The target is homoserine O-acetyltransferase from Eubacteriales.

Target sequence: MSIYLKKPLEGLNLLEKGSIEYSISLKKPKNLKSIGILNLMPDKYETEAQFIKIFDSMKQPVYLRFLRIKNHEFKNINKSYLENSYETLEDIKKEKLDSIIITGAPLEKLPFEDVNYWSELQDIFNFIEENIKTSFFICWAAQAALYHYYGIRKHISDKKTFGVYKHYKIGEERILDNLKFPLNCPHSRYSGILRSDLKNNHGLKELLHSEEVWELLLSDKNKFFMLGHIEYDRNVLKKEYFRDLSMGIKSQTPKNYFPMDNIKEEPTYSWRNEGKVLFSNWIKYYA

Starting minibinder sequence: SAKELARRALRKAVKRVKEELKGDPDVNFKTFDESANAIGEANNYEEAIDKVEVLIEYFETEDPKMHEALKLLYKFLREEYAKQ

Predicted starting complex, target first:
């Protein structure tokens, strides 16, 4: 049994019946690493399922605690569900986490200060810096954390970075152990970080890089900043593409994703094993 | 052109779907129009059909009423194109 949950999660209902053994335990089991997941994604259940699958695949028992922004109402989700199944900053002050992931959010076109929960997110970032051993920031959250900790601004592009891209190792950290290169990783974003803005940052290490999509992974000690979505499952880019079509949005077919760009074919899942290895290394060496 | 033939068939098919479902309060005609506009960017009939088919799949779980509307669009698009 690899998965222990502090609270019941609706995302479990998205899993194939019997595919994952889990236990719900209000008290953290002895000798387990705790992982907080601050879930900023609009589809809460799907994101829950994605992380549960990743951590089950690691064959290392972990204790998962899902977190929410306290002073924000997410659309299309039952408020009572979030209150019962998700914790806040106040809870992790009382019962500390070993590690935390902060997910992306569909907020790329807003200045960070215009995000209605920006002040609360900054309080969480400050708490992480002083109290949590290791942190992993994904996509929008990586850009937000880079801005908060280092003053590095995001840059919005006219073109969506959309698809699966190859990356290469350009730095050394144990989180990269046993990864195969080139490393495939999905991206779905209009914003990013300019490499020139990293020059004056004394603690940031560039770990994974692509000439096409700039930086994928940066680190500063035990903080990790991933600008792509190695946590996505096979069909997330497909759902995003189809949703864009349904809304009349002119979107390119995701790069290197549908066989021969045929949107009727089952998409590739070329980052599955590397996502598993990367998150396993993160917990093993840094949590 | 192939694009013009596909667009003409699509406009006719869209009108037929709206007439068929006229007065159904559960059909989101704003979303239907947005979907139709995306289908209309197709360069030919086969591409338009592919877009309709993937949206049928998408709406099956997302919006059952839109799913039925797109199945009608699929039927009528094929019929209107064949008349040309």
């Amino acid at each position: 049994m690899s998965i222990y949950l502090k609270k019941p999660l609706e995302g479990l209902n998205l899993l194939e019946k019997g595919s994952i053994e889990y236990s719900i335990s209000l008290k953290k089991p002895k000798n387990l690493k705790s992982i907080g997941i601050l879930n900023l994604m609009p589809d809460k259940y799907e994101t829950e399922a994605q992380f549960i699958k990743i951590f089950d695949s690691m064959k290392q028992p972990v204790y998962l605690r899902f977190l929410r922004i306290k002073n924000h109402e997410f659309k299309n989700i039952n408020k009572s569900y979030l209150e019962n199944s998700y914790e806040t900053l106040e809870d992790i002050k009382k019962e500390k986490l070993d590690s935390i992931i902060i997910t992306g959010a569909p907020l790329e076109k807003l200045p960070f200060e215009d995000v209605n929960y920006w002040s609360e997110l900054q309080d969480i970032f400050n708490f992480i810096e002083e109290n949590i051993k290791t942190s992993f920031f994904i996509c929008w959250a990586a850009q937000a954390a880079l801005y908060h900790y280092y003053g590095i601004r995001k840059h919005i592009s006219d073109k969506k970075t959309f698809g699966v891209y190859k990356h290469y190792k350009i730095g050394e950290e144990r989180i990269l152990d046993n990864l195969k290169f080139p490393l495939n990783c999905p991206h779905s974003r209009y914003s990013g970080i300019l490499r020139s803005d990293l020059k004056n940052n004394h603690g940031l290490k560039e770990l994974l890089h692509s000439e096409e999509v700039w930086e994928l992974l940066l680190s500063d000690k035990n903080k990790f900043f991933m600008l792509g979505h190695i946590e996505y499952d096979r069909n997330v880019l497909k759902k995003e593409y189809f949703r864009d079509l349904s809304m009349g949005i002119k979107s390119q077919t995701p790069k290197n994703y549908f066989p021969m760009d045929n949107i009727k074919e089952e998409p590739t899942y070329s980052w599955r094993n590397e996502g598993k290895v990367l998150f396993s290394n993160w917990i093993k060496y840094y949590a | 052109s192939a694009k013009e033939l596909a667009r003409r068939a699509l406009r006719k098919a869209v009108k037929r779907v709206k007439e068929e479902l006229k007065g159904d309060p559960d059909v989101n005609f704003k979303t239907f129009d947005e979907s139709a506009n995306a289908i209309g960017e197709a360069n030919n009939y086969e591409e338009a059909i592919d877009k309709v088919e993937v949206l049928i799949e998408y709406f099956e779980t997302e919006d059952p009423k839109m799913h039925e509307a797109l199945k009608l669009l699929y039927k009528f698009l094929r019929e209107e194109y064949a008349k040309q």

Every structure and outcome here comes from computation, with no affinity measured.

## Candidate 1: K51R + Y58L

K51R + Y58L alters two residues in the binder's third helix. Lys51 only grazes target Leu245, while Tyr58 rests against target Phe242, Arg243 and Ser246. The pair comes out far behind in the prediction, so the starting sequence remains the working design.

No reliable bound structure emerges. Losing the broad aromatic surface at position 58 is a plausible cause, but the two changes cannot be separated.

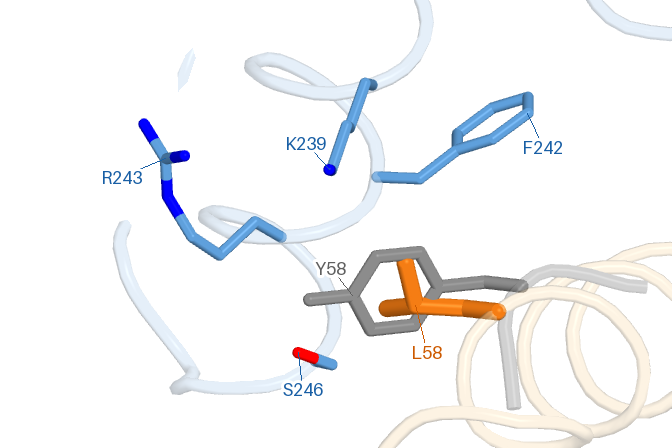
Y58L beside target Lys239, Phe242, Arg243 and Ser246, with the old side chain in gray, the new one in orange and target residues in blue. Only one of the repeated predictions is pictured each time, with dashes for its possible hydrogen bonds; the description keeps to bonds found in a majority of the models.

## Candidate 2: E57D

E57D shortens a third-helix glutamate that forms a salt bridge with target Lys238. The change is computed to be unfavorable and is dropped.

The complex is too uncertain to show new contacts. Aspartate keeps the charge but is one methylene shorter, so it may reach the lysine less easily. It is also less suited to a helix.

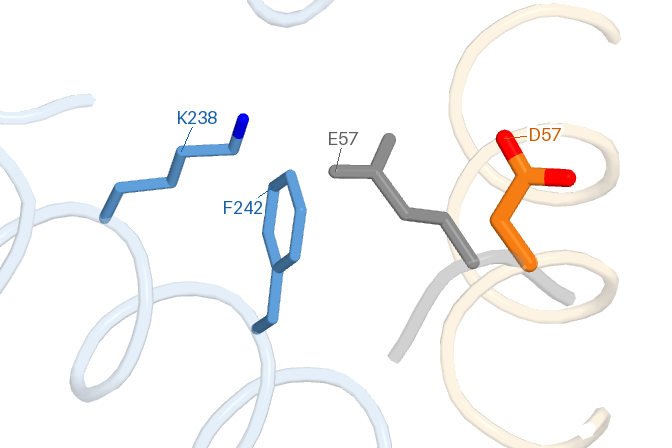
E57D with target Lys238 and Phe242.

## Candidate 3: E53R

Binder Glu53, also in the third helix, makes a salt bridge with target Lys264, and E53R reverses its charge. This candidate is expected to be a much weaker binder than the working design and is set aside.

The binder cannot be placed with confidence. The likely reason is that an attraction to Lys264 becomes a repulsion.

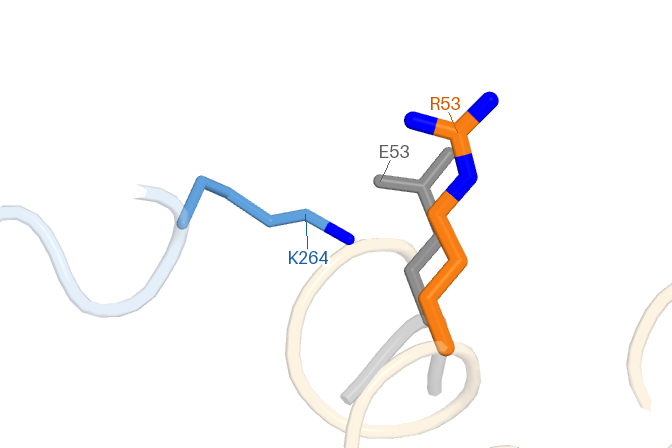
E53R with target Lys264.

## Candidate 4: E41D + E57D

E41D + E57D shortens two binder glutamates. Glu41, in the second helix, lies against target Lys250 and pairs with its charge, while Glu57 pairs with target Lys238. The candidate comes out behind in the prediction, and neither change is kept.

There is no dependable structure to inspect. Since E57D is unfavorable alone, this result says little about E41D.

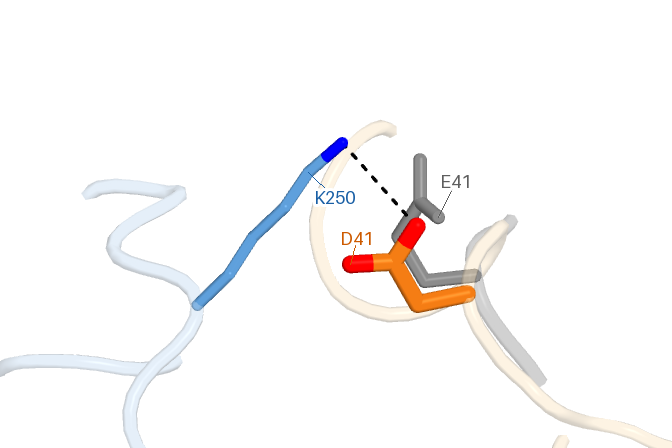
E41D with target Lys250.

## Candidate 5: E62D

E62D changes a third-helix residue that just brushes target Lys239. It is computed to be unfavorable, leaving the working design as it is.

The binding geometry is unresolved, and so light a contact does not readily explain the loss. Glutamate's extra length may help bring its charge toward the lysine.

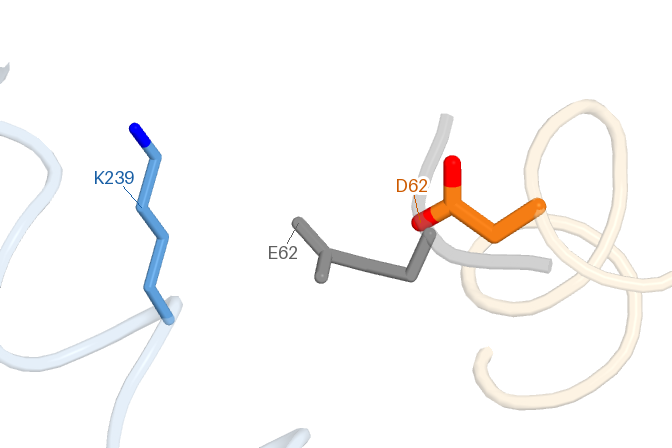
E62D with target Lys239.

## Candidate 6: V54G

V54G removes a third-helix side chain that sits against target Phe242 and Ile263. The candidate comes out far ahead in the prediction and becomes the working design.

Gly54 hardly meets Phe242, but other binder residues gain contacts: Leu55 with target Phe242, Asp50 with target Ile263, and Glu34 with target Gly248. Binder Ser35 loses its hydrogen bond to the target Ser246 backbone, and binder Glu41 and Leu55 stop packing against target Lys250 and Leu245, respectively. Glycine usually destabilizes a helix, but here valine may act as a wedge whose removal lets the helix settle against the target.

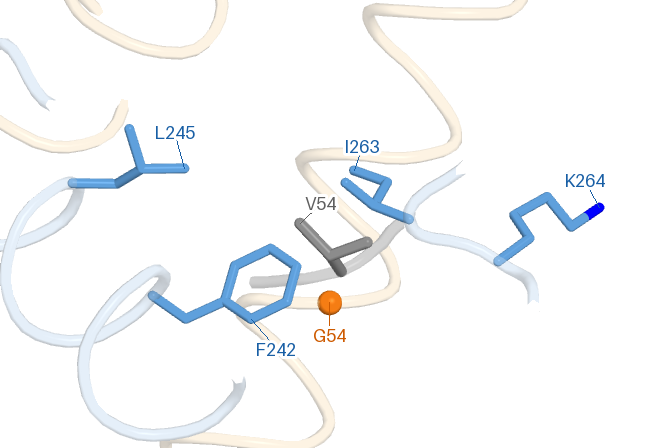
V54G with target Phe242, Leu245, Ile263 and Lys264.

## Candidate 7: E34N

In the binder's second helix, Glu34 lies against target Met247 and Gly248, where a target helix gives way to a loop. With E34N, the design is expected to be a stronger binder, and the change is carried forward.

Asn34 keeps both contacts and adds a hydrogen bond to the Met247 backbone, while binder Leu55 loses its contact with target Ser246. Helix ends often expose backbone carbonyls, which may suit an amide that can donate a hydrogen bond better than a negative carboxylate.

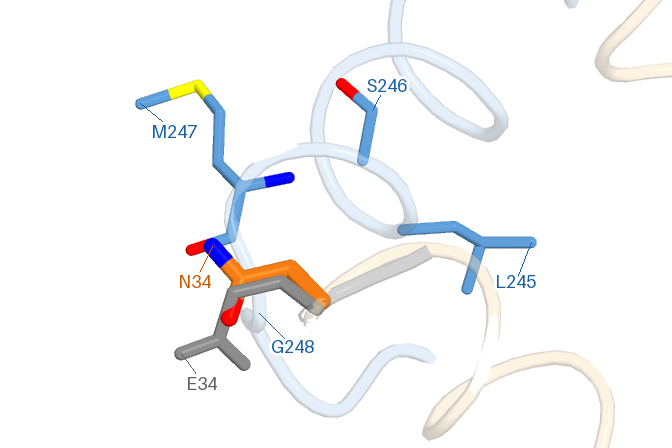
E34N with target Leu245, Ser246, Met247 and Gly248.

## Candidate 8: S35D + Y58F

S35D + Y58F adds a charge to the binder's second helix and removes a hydroxyl from its third. Ser35 skims target Leu245 and Ser246, and Tyr58 now lies across target Lys239, Phe242 and Arg243. The combination is computed to be strongly unfavorable and is discarded.

Asp35 contacts and hydrogen-bonds to target Ser246, binder Asn34 gains packing and a backbone hydrogen bond there too, and Phe58 keeps the tyrosine's partners. These contacts do not explain the loss. Partly burying a charge or losing the hydroxyl could each be costly.

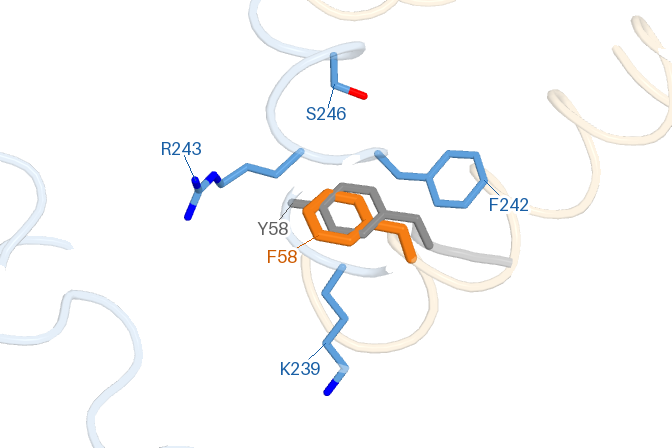
Y58F with target Lys239, Phe242, Arg243 and Ser246.

## Candidate 9: G54N

G54N puts a polar side chain where binder Gly54 has only a faint contact with target Phe242. In the prediction it comes out far behind the working design, so glycine stays.

Asn54 presses against Phe242 and forms hydrogen bonds to target Lys238 and the target Ile263 backbone. These apparently do not repay the cost of filling the space. Both valine and asparagine trail glycine, which suggests that size matters more than polarity here.

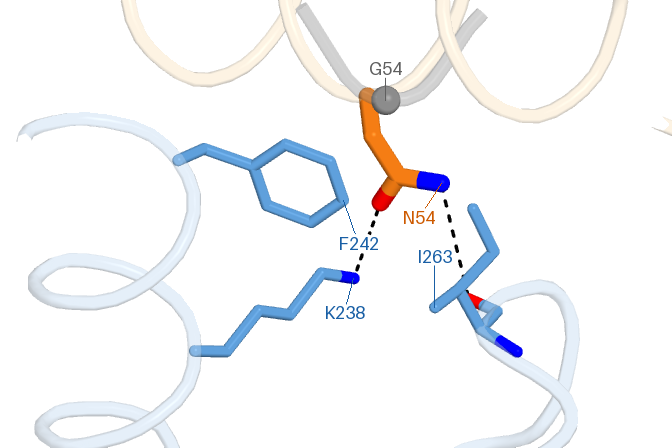
G54N with target Lys238, Phe242 and Ile263.

## Candidate 10: S35T

S35T adds a methyl group to binder Ser35, which lightly touches target Leu245 and Ser246. The result is expected to be a weaker binder, and serine is retained.

Thr35 hydrogen-bonds to the Ser246 backbone. Binder Glu41 gains packing and a salt bridge with target Lys250, and binder Lys51 gains a hydrogen bond to target Tyr241, but binder Asn34 loses contact with target Gly248. The branched side chain may shift the second helix, although the contacts give no clear reason for the decline.

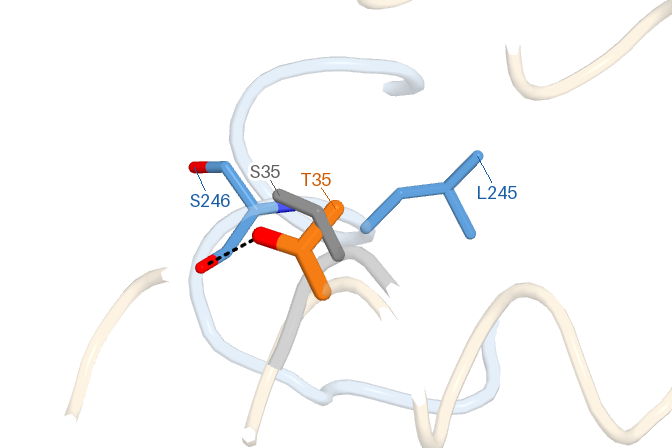
S35T with target Leu245 and Ser246.

## Candidate 11: D50L

Binder Asp50, in the third helix, rests on target loop residues Ile263 and Lys264. D50L makes this position hydrophobic. The change is computed to be unfavorable and is not adopted.

Leu50 touches the same two residues, so the difference may be electrostatic. Leucine can pack against isoleucine but offers no negative charge to the neighboring lysine.

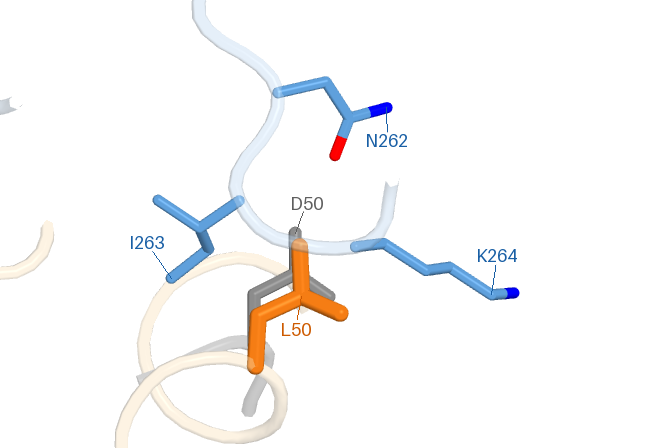
D50L with target Asn262, Ile263 and Lys264.

## Candidate 12: T31V + G54A

T31V + G54A changes two binder residues with marginal contacts: Thr31 in the second helix, near target Ser246, and Gly54, near target Phe242. This candidate is expected to be a much weaker binder, and the working design stands.

Val31 remains peripheral, while Ala54 packs against Phe242. Binder Asn34 gains contact with target Ser246 and a hydrogen bond to its backbone, but binder Asp50 loses its packing on target Ile263. Even a methyl at position 54 may hold the helix away, consistent with valine and asparagine there, though T31V could share the blame.

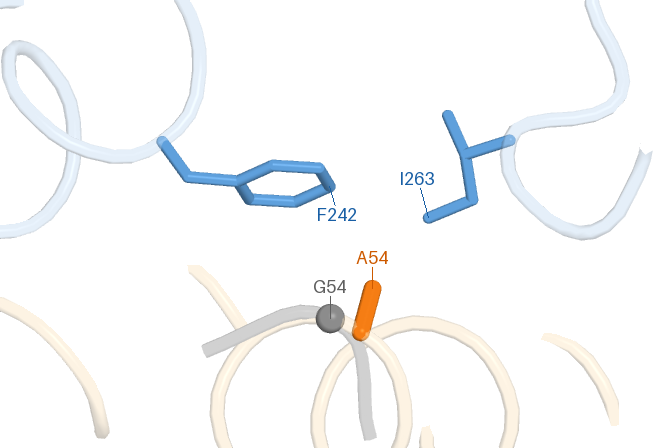
G54A with target Phe242 and Ile263.

## Candidate 13: A38S + K51Y

A38S + K51Y involves both of the binder's contacting helices. Ala38, in the second, sits on target Leu245, and Lys51, in the third, grazes target Tyr241, Phe242 and Ile263. The pair comes out ahead in the prediction, and both changes join the working design.

Ser38 stays against Leu245 and adds a hydrogen bond to its backbone. Tyr51 packs against Ile263, and binder Leu55 regains contact with target Ser246. A small hydrogen-bond donor and a ring against a hydrophobic side chain could both help, but neither is tested alone.

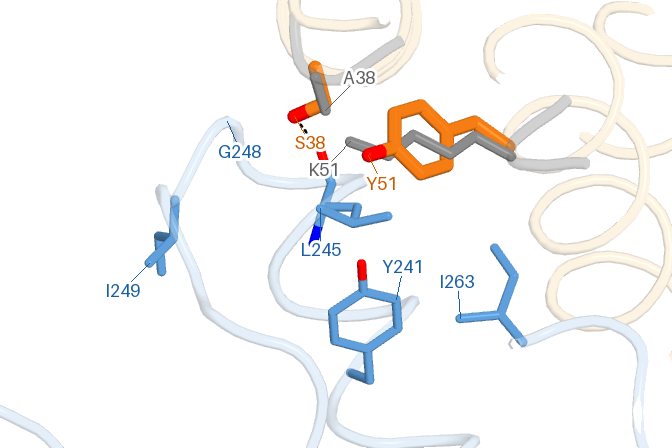
A38S + K51Y with target Tyr241, Leu245, Gly248, Ile249 and Ile263.

## Candidate 14: L55G

L55G removes the third-helix leucine that lies against target Phe242 and Ser246. It is computed to be highly unfavorable, so leucine is kept.

No trustworthy bound arrangement is found. Glycine probably leaves a hydrophobic gap, and two consecutive glycines at positions 54 and 55 may also loosen the helix.

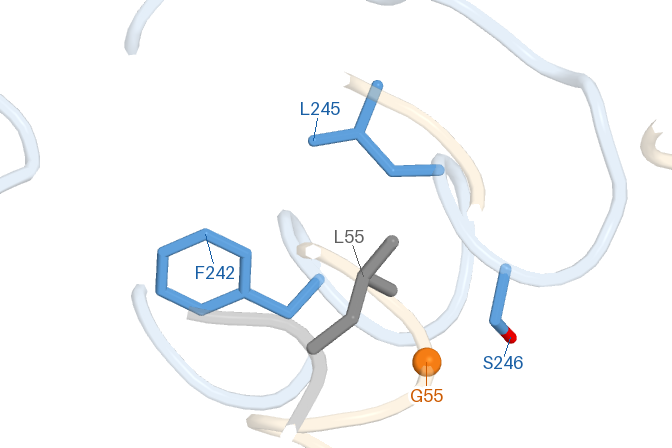
L55G with target Phe242, Leu245 and Ser246.

## Candidate 15: N34T + F59Q

N34T + F59Q replaces binder Asn34, which contacts target Met247 and Gly248, and third-helix Phe59, which rests on target Ser246. The candidate comes out behind in the prediction and is not carried forward.

Thr34 keeps only Met247, and Gln59 scarcely reaches Ser246. Binder Ser35 gains a hydrogen bond to the Ser246 backbone, and binder Tyr51 and Leu55 gain contact with target Leu245. Poorer coverage of the target's helix end may outweigh these gains, and either change could be responsible.

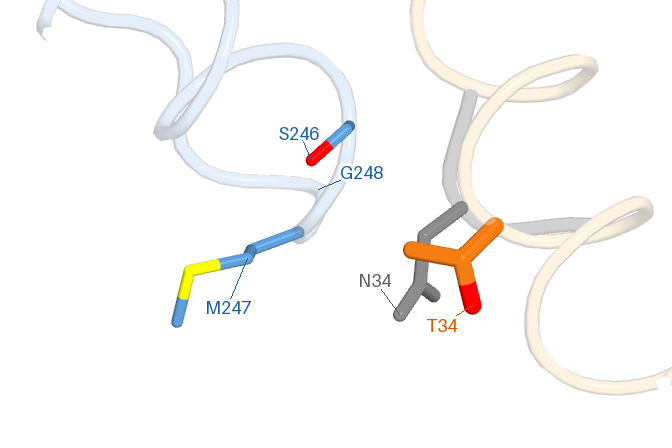
N34T with target Ser246, Met247 and Gly248.

## The resulting design

The best design overall is candidate 13, carrying E34N + A38S + K51Y + V54G. It comes out far ahead of the start in the prediction, and its interface is modelled with confidence.

Final sequence: SAKELARRALRKAVKRVKEELKGDPDVNFKTFDNSANSIGEANNYEEAIDYVEGLIEYFETEDPKMHEALKLLYKFLREEYAKQ

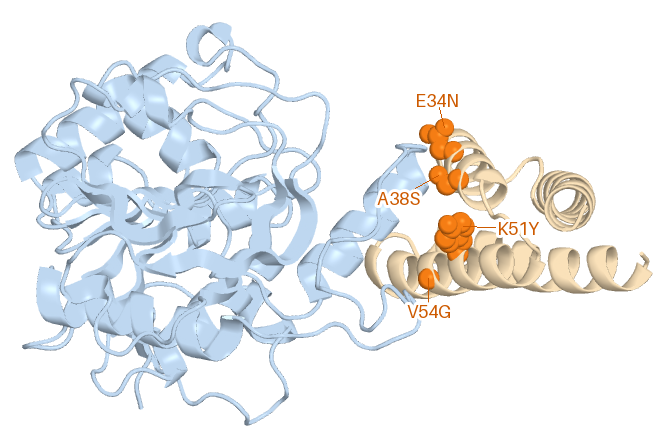
The whole final complex, with the target in pale blue, the binder in pale orange and side chains that differ from the start as orange spheres.

## What the predictions favor

At the center of the interface, the predictions favor glycine at binder position 54, facing target Phe242, with larger residues around it. Leu55 and Tyr58 cover that phenylalanine, Phe59 meets target Ser246, and Tyr51 meets target Ile263. Positions 54 and 55 have direct support from single changes, while the three aromatics are tested only in pairs.

Along the end of the target helix, from Leu245 to Gly248, compact, neutral polar side chains fare best: binder Asn34, Ser35 and, as part of a pair, Ser38. The target's lysines call for acidic partners, with binder Asp50 and Glu53 at Lys264, Glu57 at Lys238, and Glu62 at Lys239, although Glu62 also lies near the like charge of target Asp43.

On the binder, the predictions argue against adding a side chain at 54, removing the one at 55, branching at 35, shortening the glutamates at 57 or 62, and replacing the acids facing target Lys264 with hydrophobic or positive residues.